Nanobody substitutions against a Nocardiopsis monooxygenase family protein

An arginine on one of the target's strands stood out in the starting model, held by salt bridges from both the binder's N-terminus and its CDR3 loop. The surrounding site combined strand surface with helices bearing further arginines. The target was an antibiotic biosynthesis monooxygenase family protein from Nocardiopsis, possibly a single domain of it, and the binder was a nanobody (VHH).

Target sequence: MLTLIITFTVTGDPDAFVEAQSAVIAHASGFPGFGGSQLHRSLTDPNTYVEVVEWADADAHRAAVADPDFRLRLGEMARHVTASSDRFEPIGAH

Starting nanobody: DVQLQESGGGLVQAGGSLRLSCAASGSILSLFYLGWWRQAPGKEREFVARILDSGDTYLADSVKGRFTISIDSAENTLALQMNRLKPEDTAVYYCFAIDELFYWGQGTQVTVSS

A model of the two together, with the target as the first chain:
């Protein structure tokens, strides 16, 4: 299990970002090994969002990002936000 | 993972030119999305330009016609040619890339004096 955690800071219209991000996730959900996504909006800064995305493994994620249509959607979303991200593995469950 | 390092910033008079470079760890041609953002004092980070692995480019309206984004495959760098610089272009300029993650450089200062 590979977990991606992405922090977004919207630099323009938040609705345009959310729509673009939704299109990315809808496309991602068609790839082998996609494990779901949860987008969160900060309660204290309306321009800050955090997304937690699950992939079966790093190979599944890499294969999805290699797809030209996925890349196009990522690039379109990226015009609306600054983003930082990292990869995590789960180490605890409740 | 990809590390990005900017260079070429400095002090220049209005109307002048600067060329920024961004070096990547590994081949820059393996990155499908490369771009520049900037942040002026007291302002949020602002999109400047991006180039895709297809060669397609897009520039913000505020810099269109003055800035050019390109990949220098011989030098393995992303470049931003900045012409007809204005005091409003004063900012820290950040290199940005997308691959499996979102990657940022540390930034290079550009100061345009009137």
């Amino acid at each position: 299990m590979l977990t991606l955690i992405i922090t977004f800071t919207v630099t323009g219209d938040p609705d345009a970002f959310v729509e673009a991000q939704s299109a990315v996730i809808a496309h991602a959900s068609g790839f082998p090994g996609f494990g779901g996504s949860q987008l969160h909006r900060s309660l204290t800064d309306p321009n800050t969002y955090v997304e937690v995305v699950e992939w079966a493994d790093a190979d599944a994620h890499r294969a999805a990002v290699a797809d030209p249509d996925f890349r196009l959607r990522l690039g379109e979303m990226a015009r609306h936000v600054t983003a930082s991200s990292d990869r995590f593995e789960p180490i605890g469950a409740h | 993972d990809v590390q990005l390092q900017e260079s070429g910033g400095g002090l220049v008079q209005a109307g002048g030119s600067l060329r920024l470079s961004c070096a990547a760890s590994g081949s820059i041609l393996s990155l499908f999305y490369l771009g520049w953002w900037r942040q002026a004092p007291g302002k949020e980070r602002e999109f400047v330009a991006r180039i895709l692995d297809s060669g397609d480019t897009y520039l913000a309206d505020s810099v269109k016609g003055r800035f050019t984004i390109s990949i220098d495959s011989a030098e393995n760098t992303l470049a931003l040619q900045m012409n007809r610089l204005k005091p409003e272009d004063t900012a820290v300029y950040y290199c940005f890339a997308i691959d499996e993650l979102f990657y940022w450089g540390q930034g290079t200062q550009v100061t345009v004096s009137s």

Every structure and outcome here was computed, with no affinity measurement behind it. Residues were numbered sequentially along each chain, without an antibody numbering scheme. At the outset, CDR3 and framework residues Trp37, Arg45 and Trp104 lay mostly against the target's strands, while CDR1 and CDR2 faced its helical surface. Each mutant was made from, and compared with, the working design, meaning the best sequence up to that point.

Mutant 1. The substitution p.Phe96Ile replaced a CDR3 ring that only grazed target Ala78 and Ala83. Computed binding went up, and this became the working design. Ile96 had no lasting target contact, but binder Trp37 now rested against target Arg79, and binder Arg45 gained a hydrogen bond to target Thr82. The smaller side chain may have let the framework settle closer.

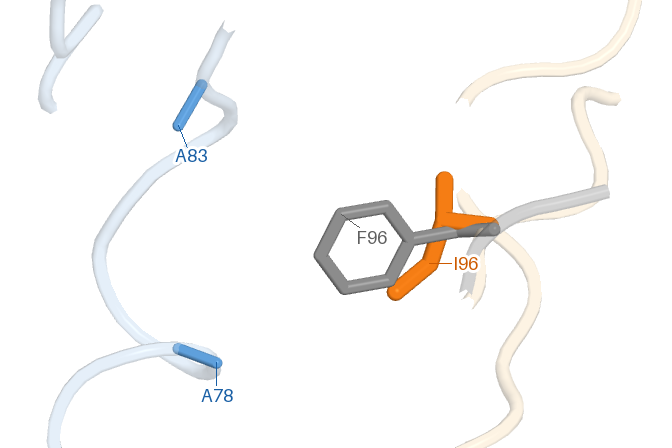
The p.Phe96Ile site, with the old side chain in gray, the new one in orange, and target Ala78 and Ala83 in blue. These views use one predicted model apiece and draw its polar contacts as dashes; the text follows the consensus of the predictions, so the two can differ.

Mutant 2. In CDR3, p.Asp99Ser removed an acidic side chain that brushed target Val65. The ranking was essentially unchanged, so the working design kept its aspartate. Serine made the same glancing contact, suggesting that the charge at this position contributed little.

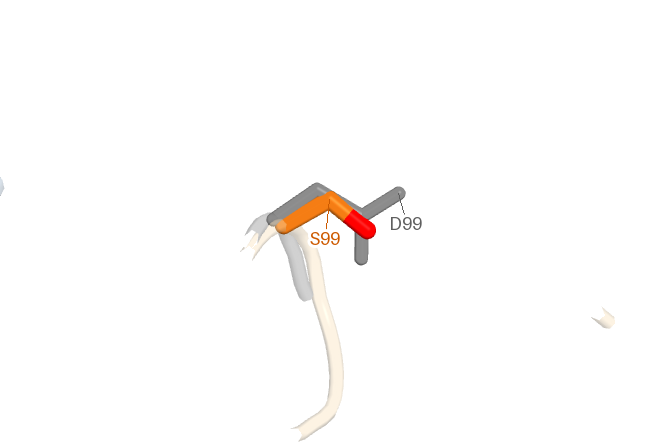
The p.Asp99Ser site, with no target residue near enough to be drawn.

Mutant 3. The substitution p.Phe102Asn altered a CDR3 residue that lay against target Ile6 and Ala83 and made a backbone hydrogen bond to target Ser85. The mutant ranked far worse and was discarded. No reliable binding arrangement emerged. A short polar amide probably could not replace the ring on this hydrophobic strand surface.

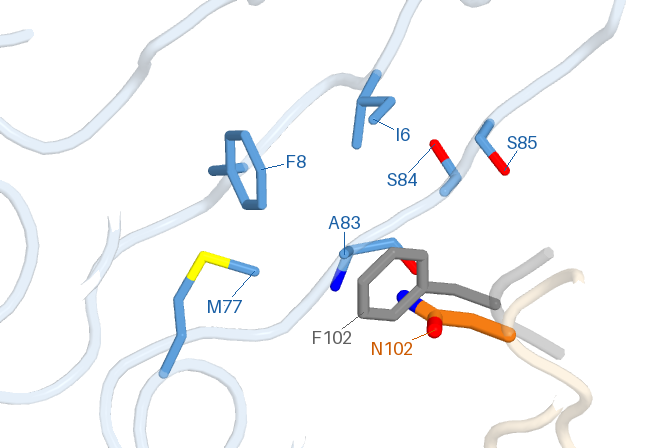
The p.Phe102Asn site with target Ile6, Phe8, Met77, Ala83, Ser84 and Ser85.

Mutant 4. With p.Ile98Tyr, a large aromatic replaced a CDR3 residue in marginal contact with target Ala78. Computed binding went down sharply, and Ile98 stayed. The nanobody could not be placed with confidence. There may have been too little room for tyrosine beside the helices, since a light contact need not imply spare space.

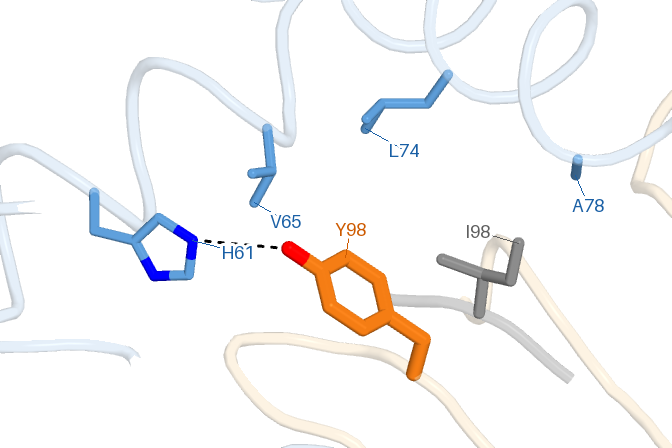
The p.Ile98Tyr site with target His61, Val65, Leu74 and Ala78.

Mutant 5. In CDR1, p.Tyr33Phe took the hydroxyl off a ring resting on target Gly75 and Ala78. The result was inferior by the score and was not kept. Phenylalanine preserved both contacts, and binder Arg50 even gained a salt bridge with target Glu76. The hydroxyl apparently mattered, but the contacts did not show why.

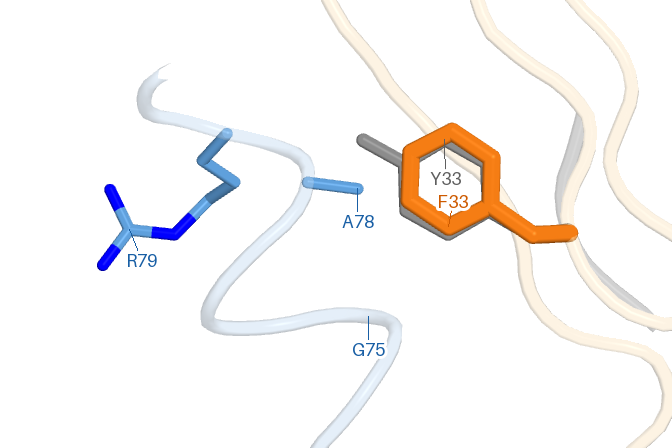
The p.Tyr33Phe site with target Gly75, Ala78 and Arg79.

Mutant 6. The substitution p.Phe102Ile put a branched aliphatic group in place of the CDR3 ring covering target Ile6 and Ala83. It ranked far worse, leaving the working design as it was. The prediction gave no trustworthy complex. Hydrophobicity alone seemed insufficient here, perhaps because isoleucine lacked the reach and flat face of phenylalanine.

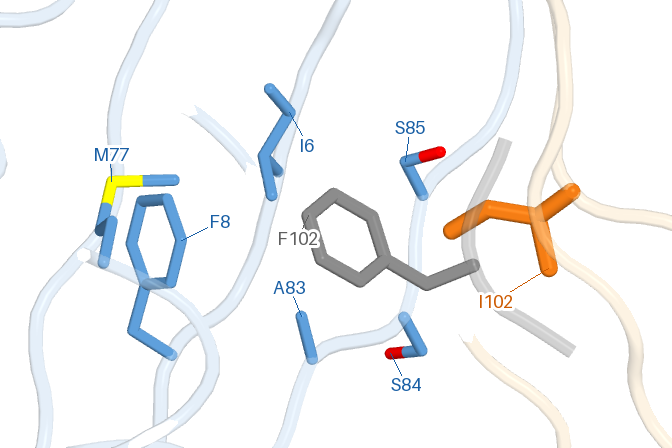
The p.Phe102Ile site with target Ile6, Phe8, Met77, Ala83, Ser84 and Ser85.

Mutant 7. At the same position, p.Phe102Gln offered target Ile6 and Ala83 a flexible amide instead of the ring. Computed binding dropped steeply, and phenylalanine was retained. The binding geometry was left uncertain. Taken with asparagine and isoleucine, glutamine suggested that this patch called for a large, flat, nonpolar side chain.

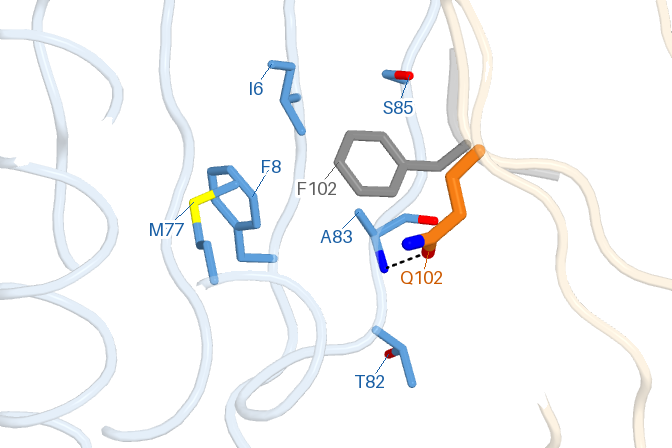
The p.Phe102Gln site with target Ile6, Phe8, Met77, Thr82, Ala83 and Ser85.

Mutant 8. In CDR1, p.Phe32Pro replaced a ring that leaned on target Val65, Arg71 and Leu74 in the working design. By the score the mutant was far inferior, and it was set aside. No dependable model of the complex resulted. Proline offered much less surface to the helices and may also have distorted the loop by restricting its backbone.

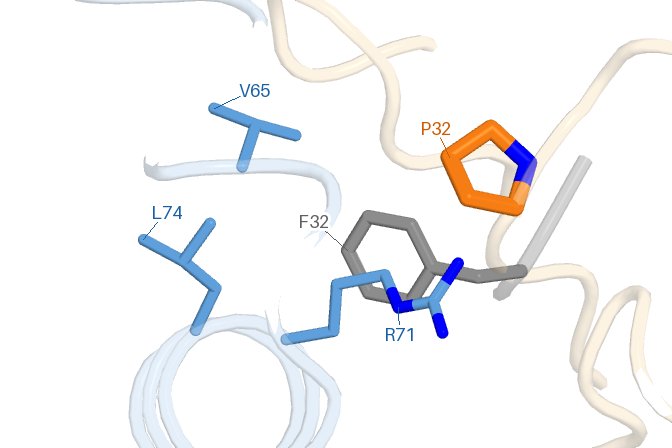
The p.Phe32Pro site with target Val65, Arg71 and Leu74.

Mutant 9. The substitution p.Leu101Tyr enlarged a CDR3 side chain lying along target Ser85, Asp86 and Arg87. The modelled interface deteriorated badly, so leucine remained. Tyrosine still touched target Arg87 but otherwise shifted to target Leu4 and His61, and binder Glu100 lost its salt bridge with that arginine. The ring probably fitted poorly along the strand and disturbed the neighbouring charge pair.

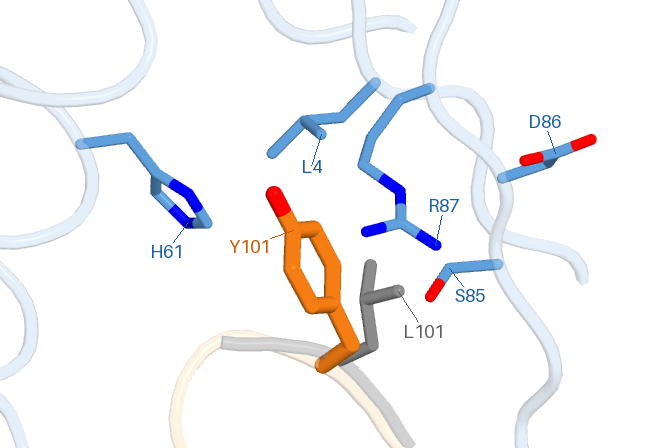
The p.Leu101Tyr site with target Leu4, His61, Ser85, Asp86 and Arg87.

Mutant 10. In CDR1, p.Leu31Phe changed a residue with no persistent target contact. The mutant ranked better and was adopted as the working design. Phe31 did not steadily touch the target either, so contacts left the gain unexplained. An effect on the loop carrying binder Phe32 and Tyr33 was one possibility.

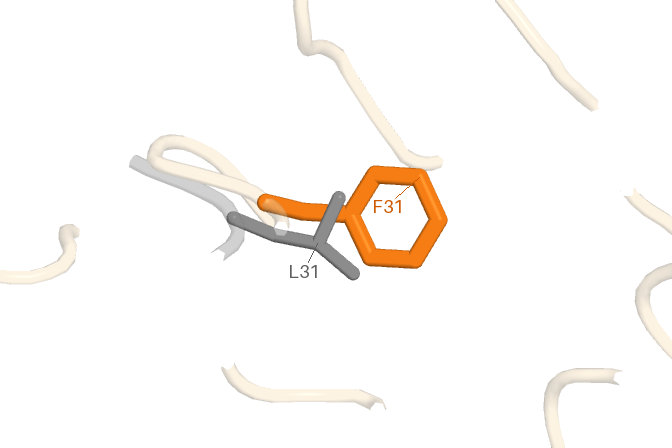
The p.Leu31Phe site, with no target residue close enough to appear.

Mutant 11. The substitution p.Tyr58Glu replaced a CDR2 tyrosine that lay against target Arg79 and hydrogen-bonded to it. The modelled interface improved, and the glutamate was carried forward. Glu58 formed a salt bridge with the same arginine, while binder Phe102 added a contact with target Ser84. A complementary charge apparently suited this helical arginine better than a neutral ring did.

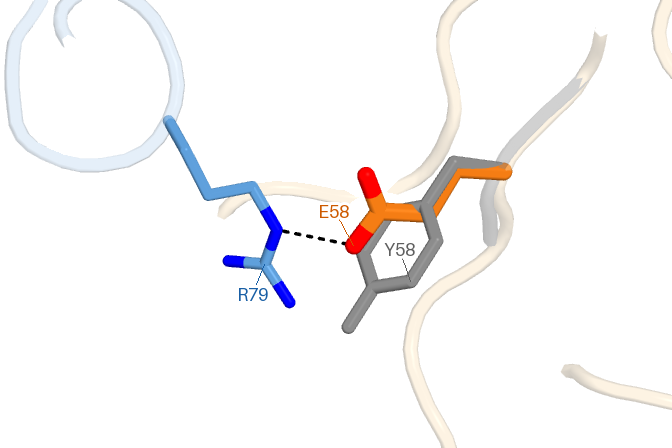
The p.Tyr58Glu site with target Arg79.

Mutant 12. With p.Asp99Tyr, a bulky ring went into the CDR3 position that had skimmed target Val65. Computed binding went down, and the substitution was dropped. Tyr99 sat more fully on that valine, and binder Glu44 reached target Thr11. However, binder Glu100 lost contact with target Val65, and binder Phe102 with target Ser84. Since serine had been tolerated, the likely cost was bulk displacing the rest of the loop.

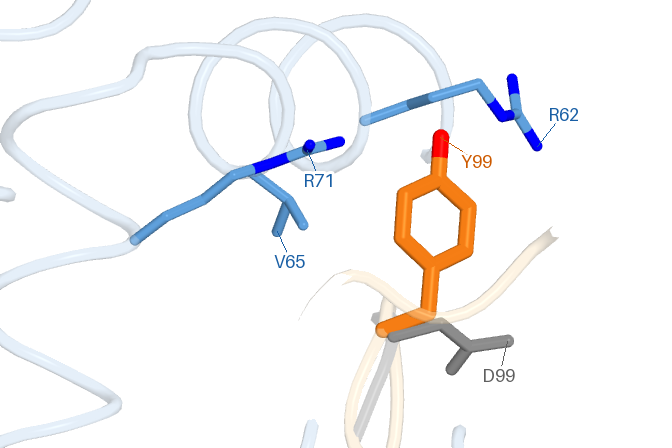
The p.Asp99Tyr site with target Arg62, Val65 and Arg71.

Mutant 13. In CDR1, p.Tyr33Val shortened the side chain covering target Gly75 and Ala78. This ranked far worse than the working design and went no further. Its placement on the target was unresolved. Glycine and alanine left a shallow stretch of helix that a ring could cover and valine probably could not, consistent with the milder loss for phenylalanine.

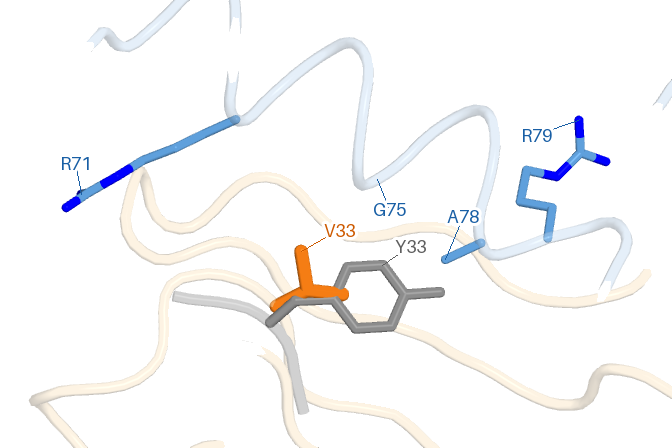
The p.Tyr33Val site with target Arg71, Gly75, Ala78 and Arg79.

Mutant 14. The substitution p.Phe32Asp introduced a carboxylate where the CDR1 ring met target Arg71 and Leu74. Computed binding fell a long way, and Phe32 was kept. No convincing docked structure was obtained. As with proline, the loss of broad nonpolar contact was a plausible cause, and a nearby arginine evidently did not make an acid suitable.

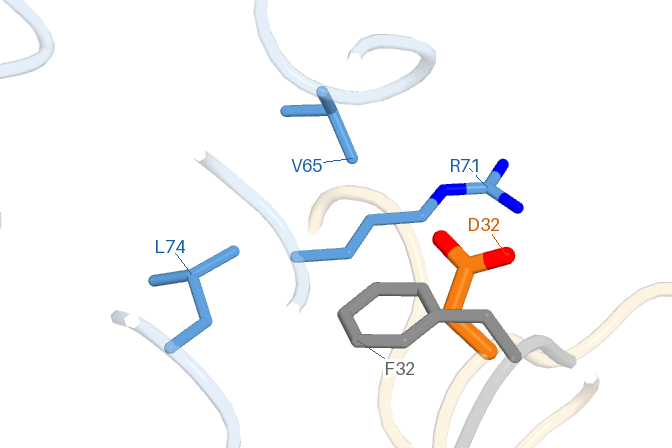
The p.Phe32Asp mutant laid onto the earlier design's pose, with target Val65, Arg71 and Leu74.

Mutant 15. In CDR3, p.Leu101Thr put a smaller, more polar residue where leucine ran along target Ser85, Asp86 and Arg87. The mutant was greatly inferior by the score and was rejected. The complex was too uncertain for contacts to be assigned. Together with the tyrosine result, this suggested a need for a nonpolar side chain of about leucine's size.

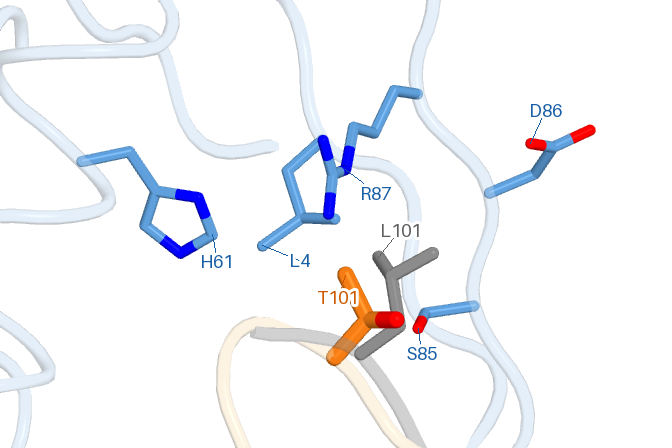
The p.Leu101Thr site with target Leu4, His61, Ser85, Asp86 and Arg87.

Mutant 16. The substitution p.Glu58Arg reversed the charge of the CDR2 residue paired with target Arg79. The modelled interface deteriorated severely, and glutamate stayed. Arg58 still touched the target arginine but brought positive charges together. Binder Phe47, Glu100 and Phe102 lost their contacts with target Arg79, Val65 and Ser84, respectively. Repulsion probably loosened the fit well beyond the substituted position.

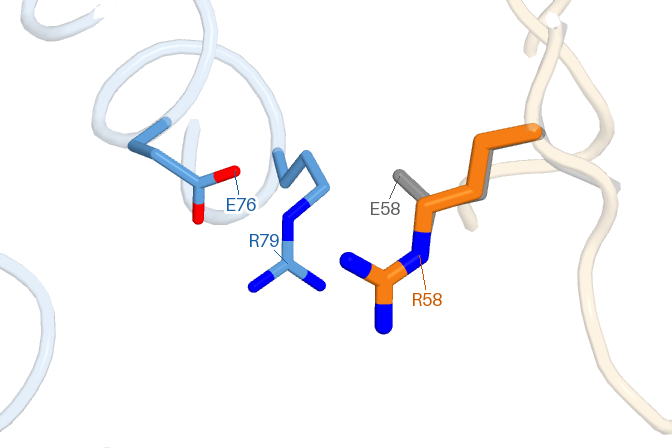
The p.Glu58Arg site with target Glu76 and Arg79.

The best design overall carried p.Leu31Phe, p.Tyr58Glu and p.Phe96Ile. It ranked far better than the starting nanobody, and its interface was predicted with confidence.

Final nanobody: DVQLQESGGGLVQAGGSLRLSCAASGSILSFFYLGWWRQAPGKEREFVARILDSGDTELADSVKGRFTISIDSAENTLALQMNRLKPEDTAVYYCIAIDELFYWGQGTQVTVSS

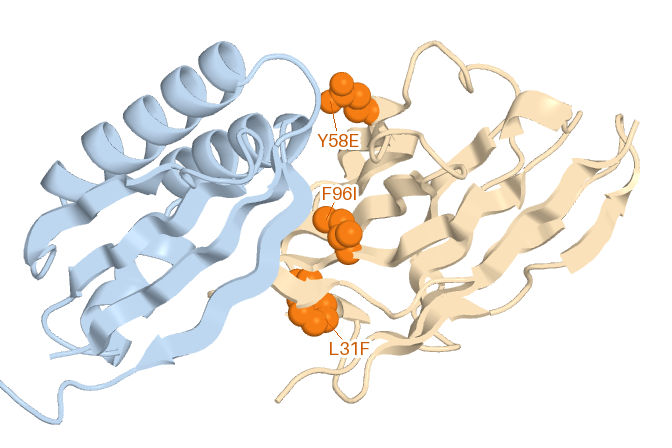
The whole final complex, with the target in pale blue, the binder in pale orange and the side chains that differ from the start as orange spheres.

Against this target, the predictions favored closely fitted hydrophobic contacts flanked by acidic residues. On the target's strands, they called for the aromatic ring of binder Phe102 and the medium-sized aliphatic chain of Leu101. On the helical surface, they preferred the rings of binder Phe32 and Tyr33, the latter with its hydroxyl. Binder Asp53 paired with target Arg71, binder Glu58 with target Arg79, and binder Glu100 with target Arg62 and Arg87, although among these only position 58 was varied. Framework Trp37, Glu44, Arg45 and Phe47 completed the interface and went untested.

Away from steady contact, the predictions favored isoleucine at binder position 96 and phenylalanine at 31, probably for indirect reasons. They disfavored non-aromatic replacements at 32, 33 and 102, tyrosine's bulk at 98, 99 and 101, a small polar residue at 101, and a positive charge at 58 facing target Arg79.